# Building a Minibinder Against a DUF1488 Domain-Containing Protein

The target is a DUF1488 domain-containing protein from an Alphaproteobacteria bacterium.

Target sequence: MVFFTFPEDARWNVELDAVEFTVLLGEYQGTVRVHRRVFQRMLDQSPTPERCLEAFHLQRTRFELSVERKLRRRQLTDDGNVEINGRDLRERDPRPVTRVDRVCALETR

Starting binder: GKSDEEIVKEFLKKVLKKEPPKKIKRVLRSILELLSMEEDEEDEEKDNKKALEFIKKHPKEVVEQVLEHMKRYPKSRKVFLKLFKEFIQ

Folding the sequences together gives this model.
């Protein structure tokens, strides 16, 4: 049985101006990047690296679900990684997943 | 000091009694995400009301889910506790 895992490794990437974190799925290991401007819409203050990381940690489940959707659709960057934009975060799942549904779905995914 | 469970319970009791400031509204949206509930990004007040209604009806479930998330993600825990403590003071 293969399912998504997200280690506690989020960090700021200065060169890419983005929050960066890892996603694991079976043997696949990818780097996810979320550019600072995505956080501009989420925050009521200037999106400093510290505030972007704090926002990620506060709402990490939303980012994780967006990554899962993109991986299921094989929407990868040219180097096999994942980029999350504002549109990805606004996208809804066709069927809402409750806490109970997530446990059951994890067993099949 | 207070345990994580005591802090979460205190936060939930207070958030039902007072109009939340903007920072706490973001916490409520995060709780919806933990509960796998739908969000309307364009209607923040609808999401806040949905979260508050669920907390009122199912407080034990919310406490359990927040604590489980905090055990799984220590850095997320740090952020949640910071915001909880600021609000309950």
């Amino acid at each position: 049985m293969v399912f998504f895992t997200f280690p506690e490794d989020a960090r700021w990437n200065v060169e890419l101006d983005a929050v960066e974190f890892t996603v694991l799925l079976g043997e696949y290991q990818g780097t996810v990047r979320v550019h600072r401007r995505v956080f501009q819409r989420m925050l009521d203050q200037s999106p400093t690296p510290e505030r972007c990381l704090e926002a990620f940690h506060l709402q990490r489940t939303r980012f994780e679900l967006s990554v899962e959707r993109k991986l299921r659709r094989r929407q990868l960057t040219d180097d096999g990684n994942v980029e999350i934009n504002g549109r990805d975060l606004r996208e809804r799942d066709p069927r809402p997943v409750t806490r109970v549904d997530r446990v059951c779905a994890l067993e099949t995914r | 000091g207070k345990s994580d469970e005591e802090i979460v319970k205190e936060f939930l009791k207070k958030v039902l009694k007072k109009e939340p400031p903007k920072k706490i509204k973001r916490v409520l949206r995060s709780i919806l995400e933990l509960l796998s509930m739908e969000e309307d990004e364009e209607d923040e007040e609808k999401d806040n009301k949905k979260a508050l209604e669920f907390i009122k009806k199912h407080p034990k479930e919310v406490v359990e889910q927040v604590l489980e998330h905090m055990k799984r993600y220590p850095k997320s825990r740090k952020v949640f506790l910071k915001l909880f403590k600021e609000f309950i003071q």

Every structure and every verdict on binding below is computed; none has been measured.

## L34M

This variant swaps L34, in the binder's helix 2, for methionine. It is more likely to bind, by the model, and becomes the baseline: the design that later variants are built on and compared with. L34 only grazes the target's T61, and M34 does the same. Both side chains are hydrophobic and similar in size, so the contacts don't explain the gain.

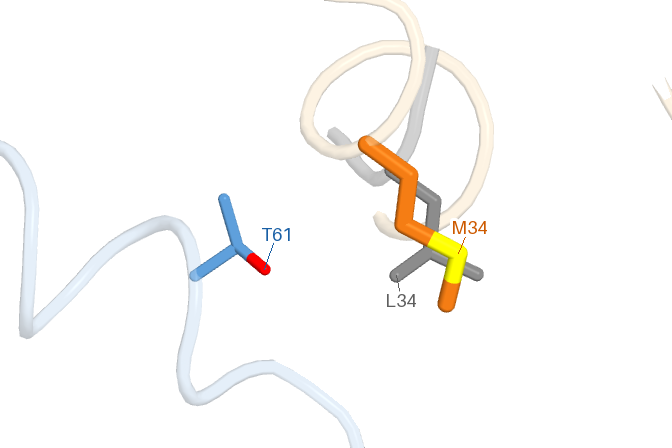
L34M beside the target's T61, with the old side chain in gray, the new one in orange and the target's residue in blue. Only one of the repeated predictions is pictured each time, with dashes for its possible hydrogen bonds; the text goes by what most predictions agree on, which may be fewer bonds.

## E41D

Here E41, in a binder loop, becomes aspartate. The modelled interface is essentially unchanged, and the baseline stays. Both E41 and D41 lie against the target's R90. The swap keeps the negative charge beside a positive residue, which probably explains why so little happens.

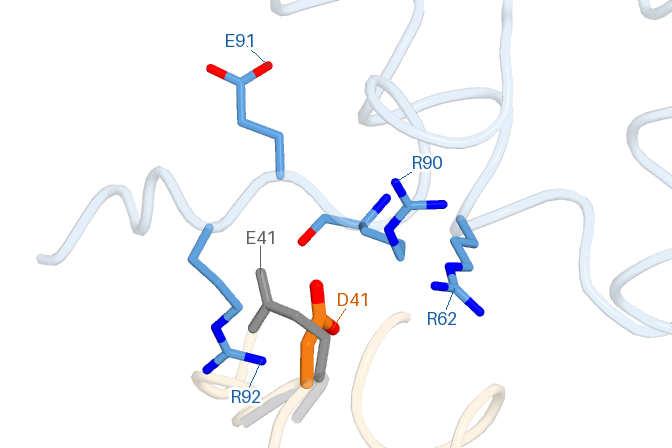
E41D near the target's R62, R90, E91 and R92.

## E33D

The same kind of swap, glutamate to aspartate, is made at E33 in helix 2. The modelled interface improves, and this variant becomes the baseline. E33 rests against the target's T61 and R62. D33 keeps both contacts and adds a salt bridge with R62. Since both residues are acids, charge alone can't be the difference; the shorter side chain may simply suit this spot better.

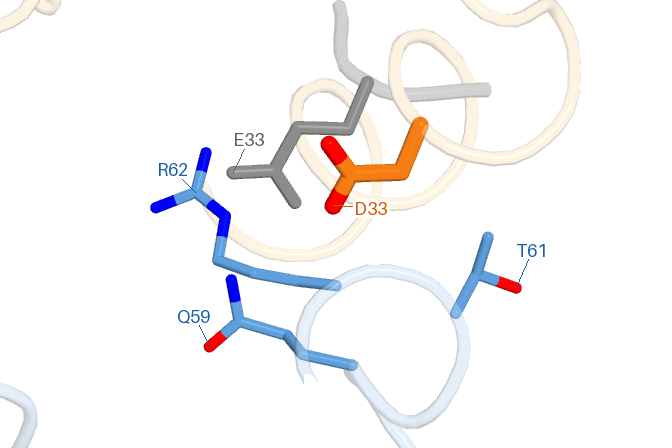
E33D with the target's Q59, T61 and R62.

## R26M/S30N/L83V

Three swaps come together: R26M and S30N in helix 2, and L83V in helix 5. The variant is more likely to bind, by the model, and is the new baseline. R26 touches only the target's L58, whereas M26 reaches M42, A55, L58 and Q59. N30 keeps the hydrogen bond to the backbone of L58, adds one to the backbone of T61, and lies against L58 and Q59. V83 stays on L58, as L83 did. Elsewhere, K23 gains contact with the target's E54 and L58, while Y73, P74 and K75 each lose a contact. A hydrophobic methionine probably suits M42, A55 and L58 better than a charged arginine, but the three swaps can't be credited separately.

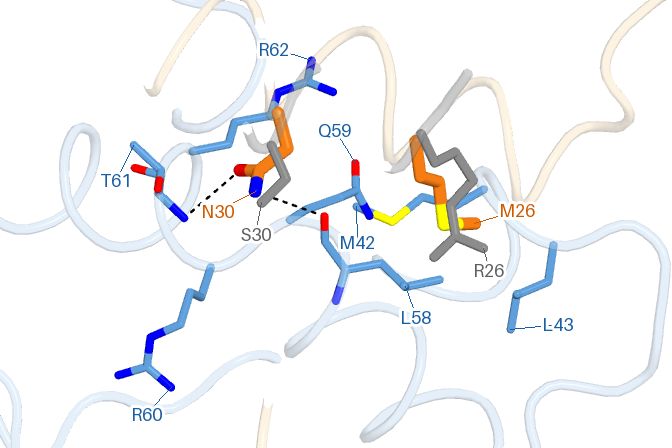
R26M and S30N against the target's M42, L58, Q59, T61 and neighboring residues.

## K22M/N30H/F80N

This variant combines K22M and N30H in helix 2 with F80N in helix 5. It is far less likely to bind, by the model, so the baseline stays. M22 keeps the target's D44 and adds L43. H30 loses both backbone hydrogen bonds and the contacts with L58 and Q59, keeping only T61. N80 just brushes L58, where F80 sat firmly against it. The whole pose shifts, and K82 loses its salt bridge with the target's E54. Polar asparagine is likely a poor stand-in for phenylalanine beside a leucine, though no single swap can be blamed.

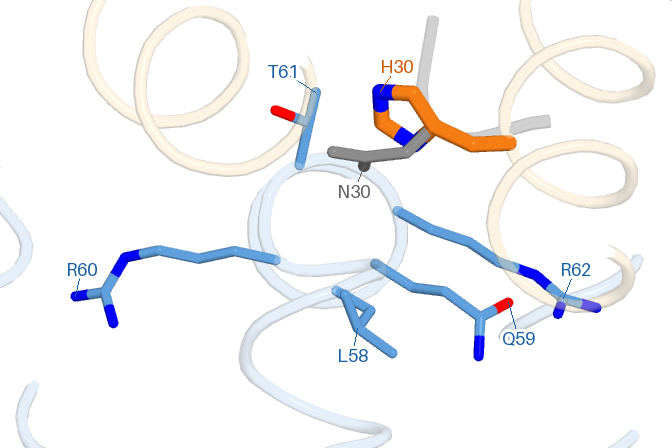
N30H with the target's L58, Q59, R60, T61 and R62.

## K23I/E41N/Y73R

K23I in helix 2 is joined by two loop swaps, E41N and Y73R. The prediction barely moves, and the baseline stands. I23 keeps the target's L58 but gives up E54, including a salt bridge. N41 holds R90, with a hydrogen bond to its backbone, but loses E91 and R92. Y73 contacts E8 and R60 and hydrogen-bonds to E64; R73 forms salt bridges with E8 and E64, reaches F6, and sits near the like-charged R60. The new salt bridges may offset the one lost at position 23.

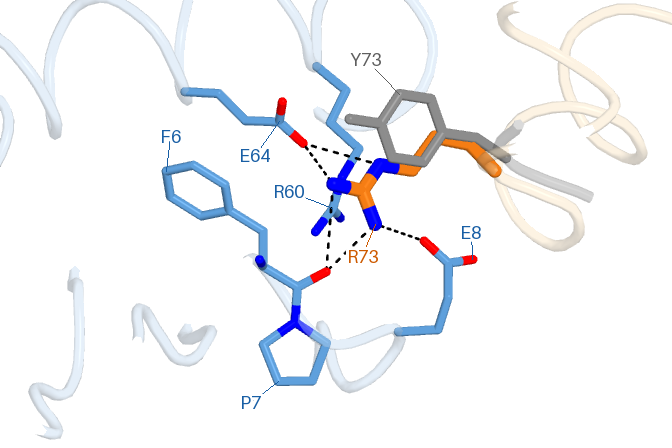
Y73R among the target's F6, P7, E8, R60 and E64.

## E41K/Y73K/V79T

Two loop swaps, E41K and Y73K, are paired with V79T in helix 5. The modelled interface deteriorates severely, and the baseline is kept. The model finds no dependable placement for the complex, so the new contacts can't be read. In the baseline, E41 lies against the target's R90, E91 and R92; Y73 engages E8, R60 and E64; V79 covers E54, H57 and L58. Lysine at position 41 would bring positive charge toward R90 and R92, a possible cause, but nothing here isolates it.

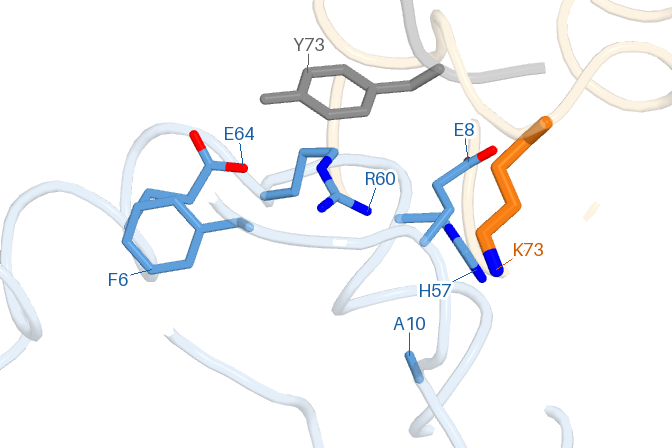
Y73K, laid onto the earlier design's pose, near the target's F6, E8, H57, R60 and E64.

## K23W

K23, in helix 2, becomes tryptophan. This variant is less likely to bind, by the model, and the baseline remains. K23 contacts the target's E54 and L58 and forms a salt bridge with E54. W23 loses E54 and merely skims L58, while the neighboring M26 also loses L58. Tryptophan's bulk is a likely culprit, since the smaller isoleucine kept its hold on L58 in K23I/E41N/Y73R.

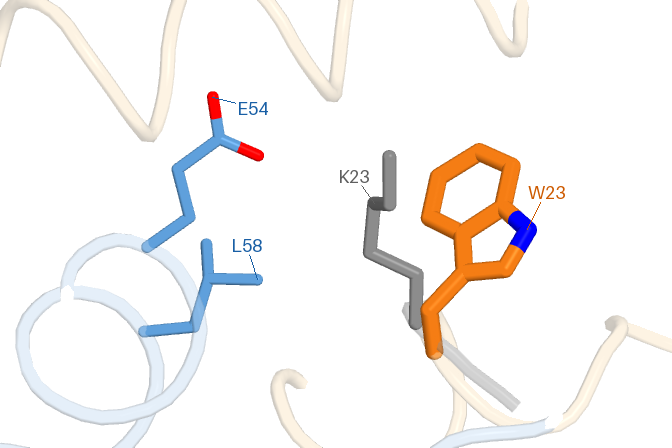
K23W beside the target's E54 and L58.

## S36G

Glycine replaces S36, in a binder loop. The model sees no real difference, so the baseline holds. S36 lightly touches the target's V97, T98 and R99; G36 lightly touches P96 and V97. With so slight a contact, there is probably little to lose. Nearby, E41 gives up E91 and R92, while E39 gains contact with R92.

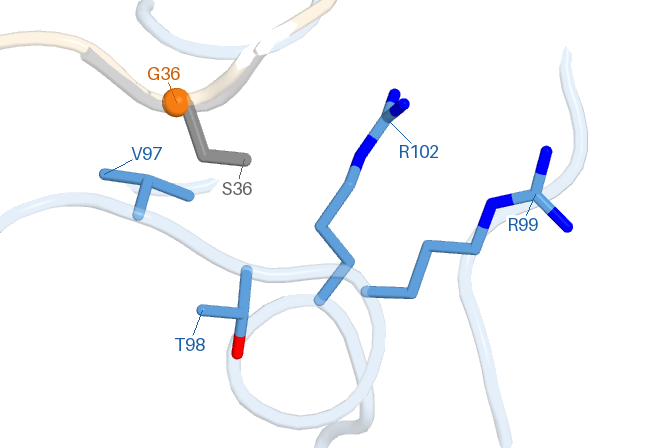
S36G near the target's V97, T98, R99 and R102.

## M26L

M26, in helix 2, is swapped for leucine. Predicted binding is about level, and the baseline is unchanged. L26 keeps the target's M42, A55 and Q59 but loses L58. Leucine is also hydrophobic and of similar size, which likely explains the near-even result.

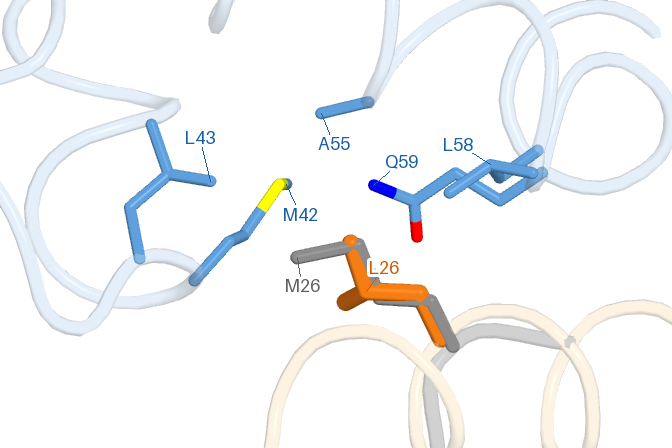
M26L against the target's M42, L43, A55, L58 and Q59.

## R29Q

R29, also in helix 2, becomes glutamine. The variant comes out about even with the baseline, which stays. R29 sits close to the target's R62, positive beside positive, and Q29 lies against that same residue. Removing the like charge might be expected to help, yet the model shows no clear gain, and the contacts don't say why.

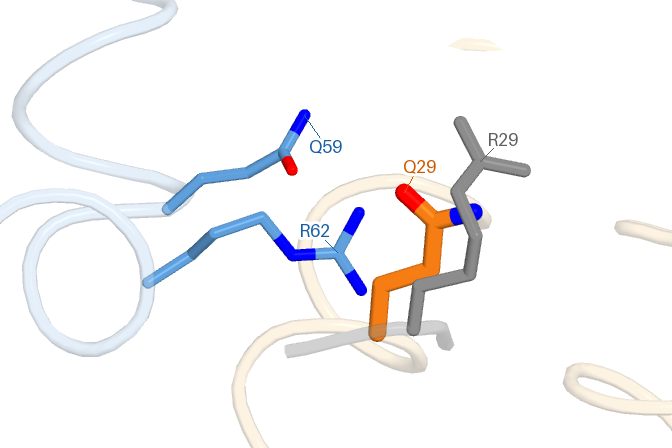
R29Q with the target's Q59 and R62.

## F54R

In helix 3, F54 is swapped for arginine. The modelled interface neither improves nor deteriorates noticeably, and the baseline stays. Neither side chain has a lasting contact with the target, which fits the flat result.

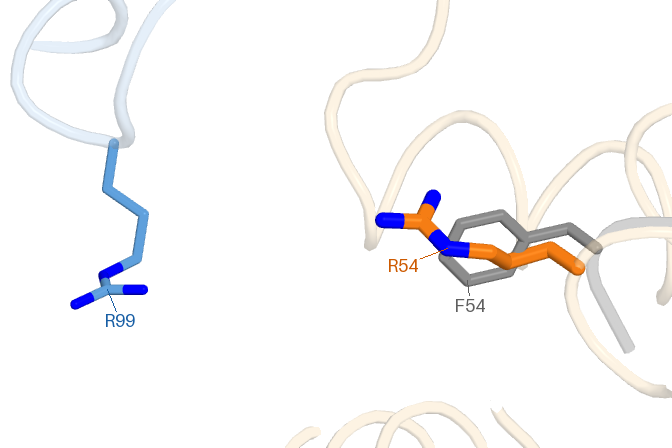
F54R, with the target's R99 shown for reference.

## K22R/D33F/K82E

K22R and D33F in helix 2 are combined with K82E in helix 5. Overall, the prediction is about the same, and the baseline stands. R22 keeps the target's D44, adds L43 and hydrogen-bonds to the backbone of M42. F33 keeps T61, R62 and L65 and adds R92. E82 loses the salt bridge that K82 makes with E54, as expected when acid faces acid. N30 also loses its hydrogen bond to the backbone of L58, and E41 loses R90 and E91. Gains and losses seem to balance.

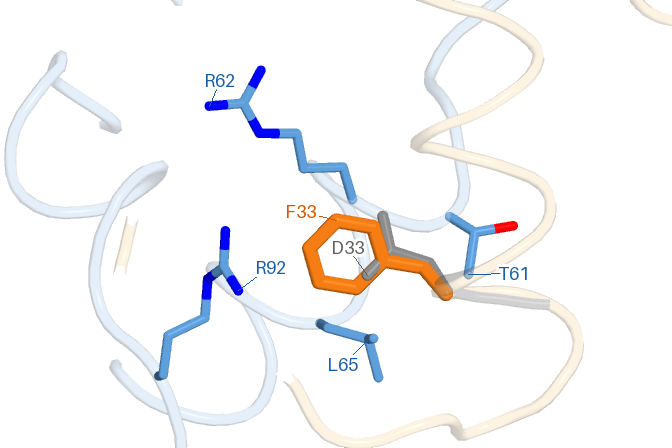
D33F with the target's T61, R62, L65 and R92.

## N30Y/S76E/F80W

N30Y in helix 2 is made with S76E and F80W in helix 5. The variant is far less likely to bind, by the model, and the baseline remains. Y30 loses both backbone hydrogen bonds and the contacts with the target's L58 and Q59, touching R62 instead. E76 gives up E8 and H57 for R60 and T61, with new hydrogen bonds. W80 keeps L58 and adds a hydrogen bond to its backbone. Even so, the pose shifts. Tyrosine may be too large to take asparagine's place, but the swaps aren't separated.

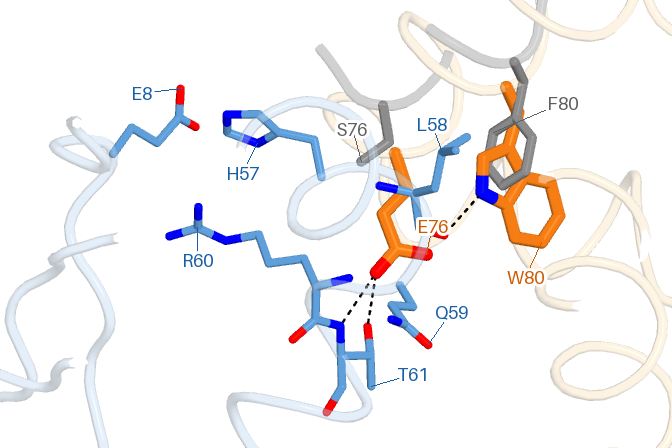
S76E and F80W near the target's E8, H57, L58, R60 and T61.

## N30L/S36K/E41D

N30L in helix 2 joins two loop swaps, S36K and E41D. The modelled interface deteriorates, and the baseline is kept. L30 retains only the target's Q59; its hydrocarbon side chain can't make the hydrogen bonds N30 makes. K36 rests against V97, and D41 holds R90 but not E91 or R92. E41D alone changed little in an earlier baseline, so suspicion leans toward N30L or S36K, without settling on either.

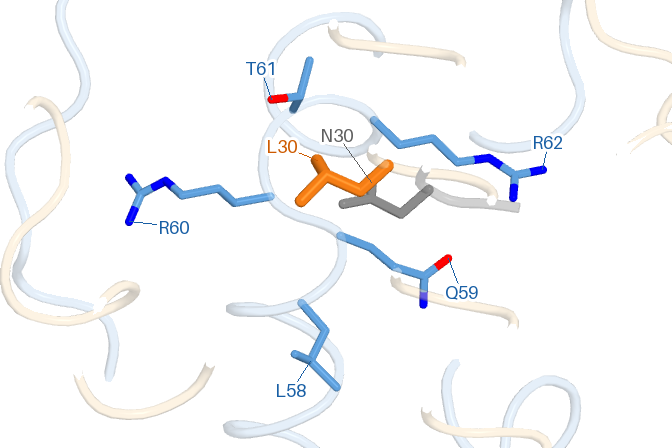
N30L with the target's L58, Q59, R60, T61 and R62.

## E39W

E39, in a loop, is replaced by tryptophan. The model rates the two designs about equally, and the baseline stays. Residue 39 uses its own backbone to hydrogen-bond with the target's R92, and that bond survives the swap. W39 adds contact with R90, while E41 loses E91 and R92. Because the bond doesn't come from the side chain, the position can probably accept a large change.

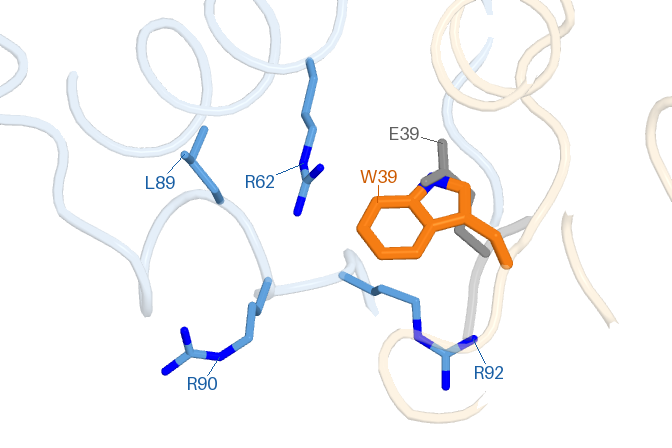
E39W near the target's R62, L89, R90 and R92.

## E61D

E61, in helix 4, becomes aspartate. Predicted binding hardly changes, and the baseline holds. Neither residue keeps a contact with the target, and the charge is the same.

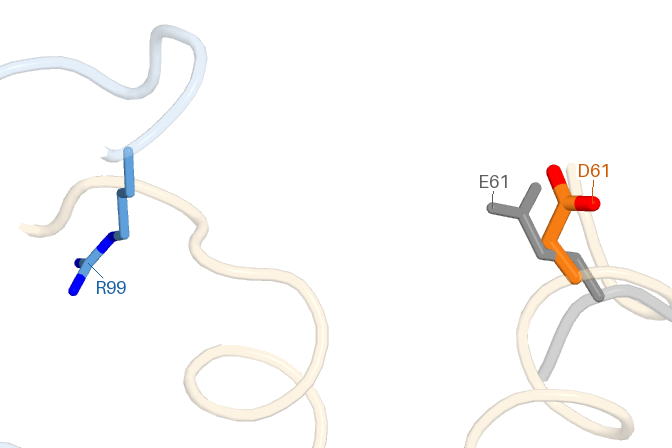
E61D, with the target's R99 shown for reference.

## R72E

Also in helix 4, R72 is swapped for glutamate, reversing its charge. There is again no meaningful predicted difference, so the baseline stands. Neither side chain makes a lasting contact with the target, so the reversal probably has little to act on.

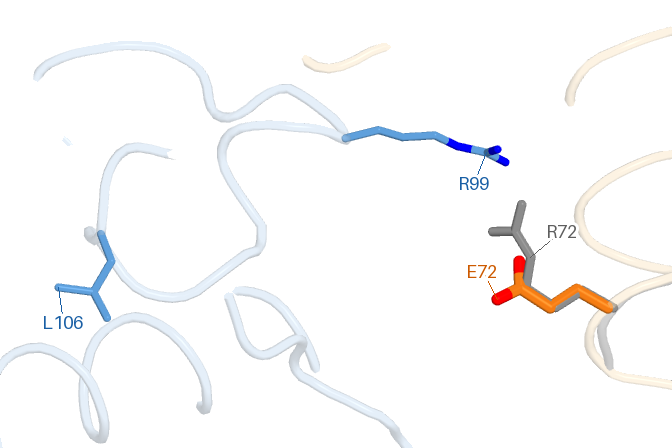
R72E, with the target's R99 and L106 shown for reference.

## K22E

K22, in helix 2, becomes glutamate. The variant is about as likely to bind as the baseline, by the model, and the baseline is retained. K22 lies against the target's D44; E22 only skims M42 and D44. Acid near acid should be unfavorable, but the contact is light and the cost apparently small.

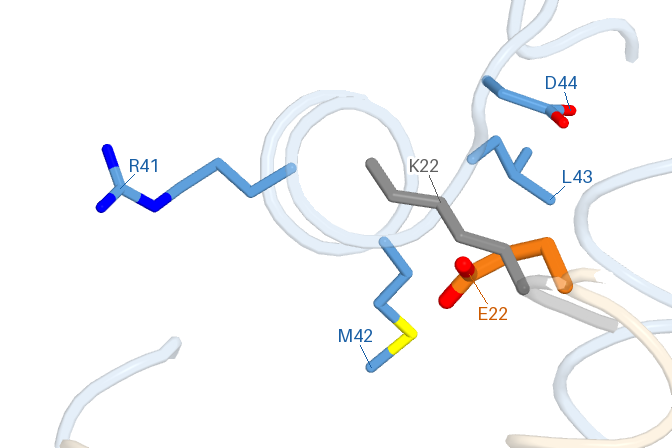
K22E near the target's R41, M42, L43 and D44.

## The best design

The overall best is R26M/S30N/L83V, which also carries L34M and E33D. By the model, it is far more likely to bind than the starting design, and its predicted interface is confident.

Final binder: GKSDEEIVKEFLKKVLKKEPPKKIKMVLRNILDMLSMEEDEEDEEKDNKKALEFIKKHPKEVVEQVLEHMKRYPKSRKVFLKVFKEFIQ

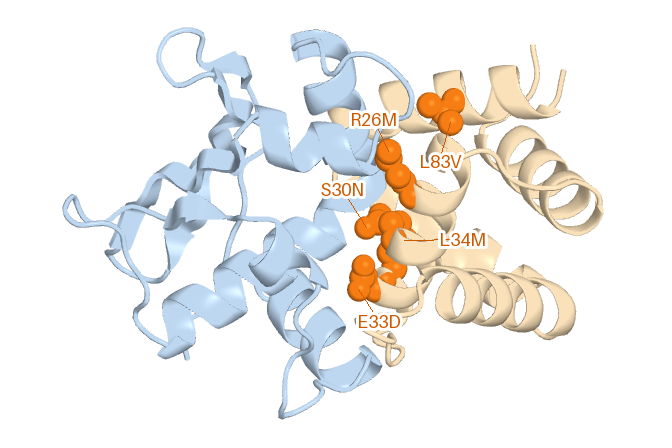
The whole final complex, with the target in pale blue, the binder in pale orange and the side chains that differ from the start as orange spheres.

## What this target wants from a binder

The predictions favor a hydrophobic patch centered on the target's L58. Binder residues M26, V27, V79, F80 and V83 all meet it. Position 26 wants a hydrophobic side chain, and methionine and leucine serve about equally. Position 80 is best left as phenylalanine: asparagine and tryptophan both appear in variants predicted to be far worse, though never alone.

Around that patch, polarity matters. Asparagine at position 30 reaches the backbone of L58 and T61. Histidine, tyrosine and leucine there all come with worse predictions, always alongside other swaps. The evidence is suggestive only, since K22R/D33F/K82E loses one of those hydrogen bonds without clear cost.

The target's arginines, R62, R90 and R92, favor acids opposite them. Aspartate beats glutamate at position 33, although phenylalanine is tolerated in combination. At position 41, glutamate and aspartate both serve, and lysine is a risk not yet isolated. Lysine at position 23 pairs with the target's E54. Isoleucine passes there in combination, but tryptophan is best avoided. At position 73, tyrosine works and arginine is tolerated in combination, while lysine appears only in a failed trio.

Positions 22, 29, 36 and 39 accept single swaps with little predicted change, as do 54, 61 and 72, which lack steady contact with the target. Changes there are unlikely to gain much; the predictions favor care at the L58 patch and its polar rim.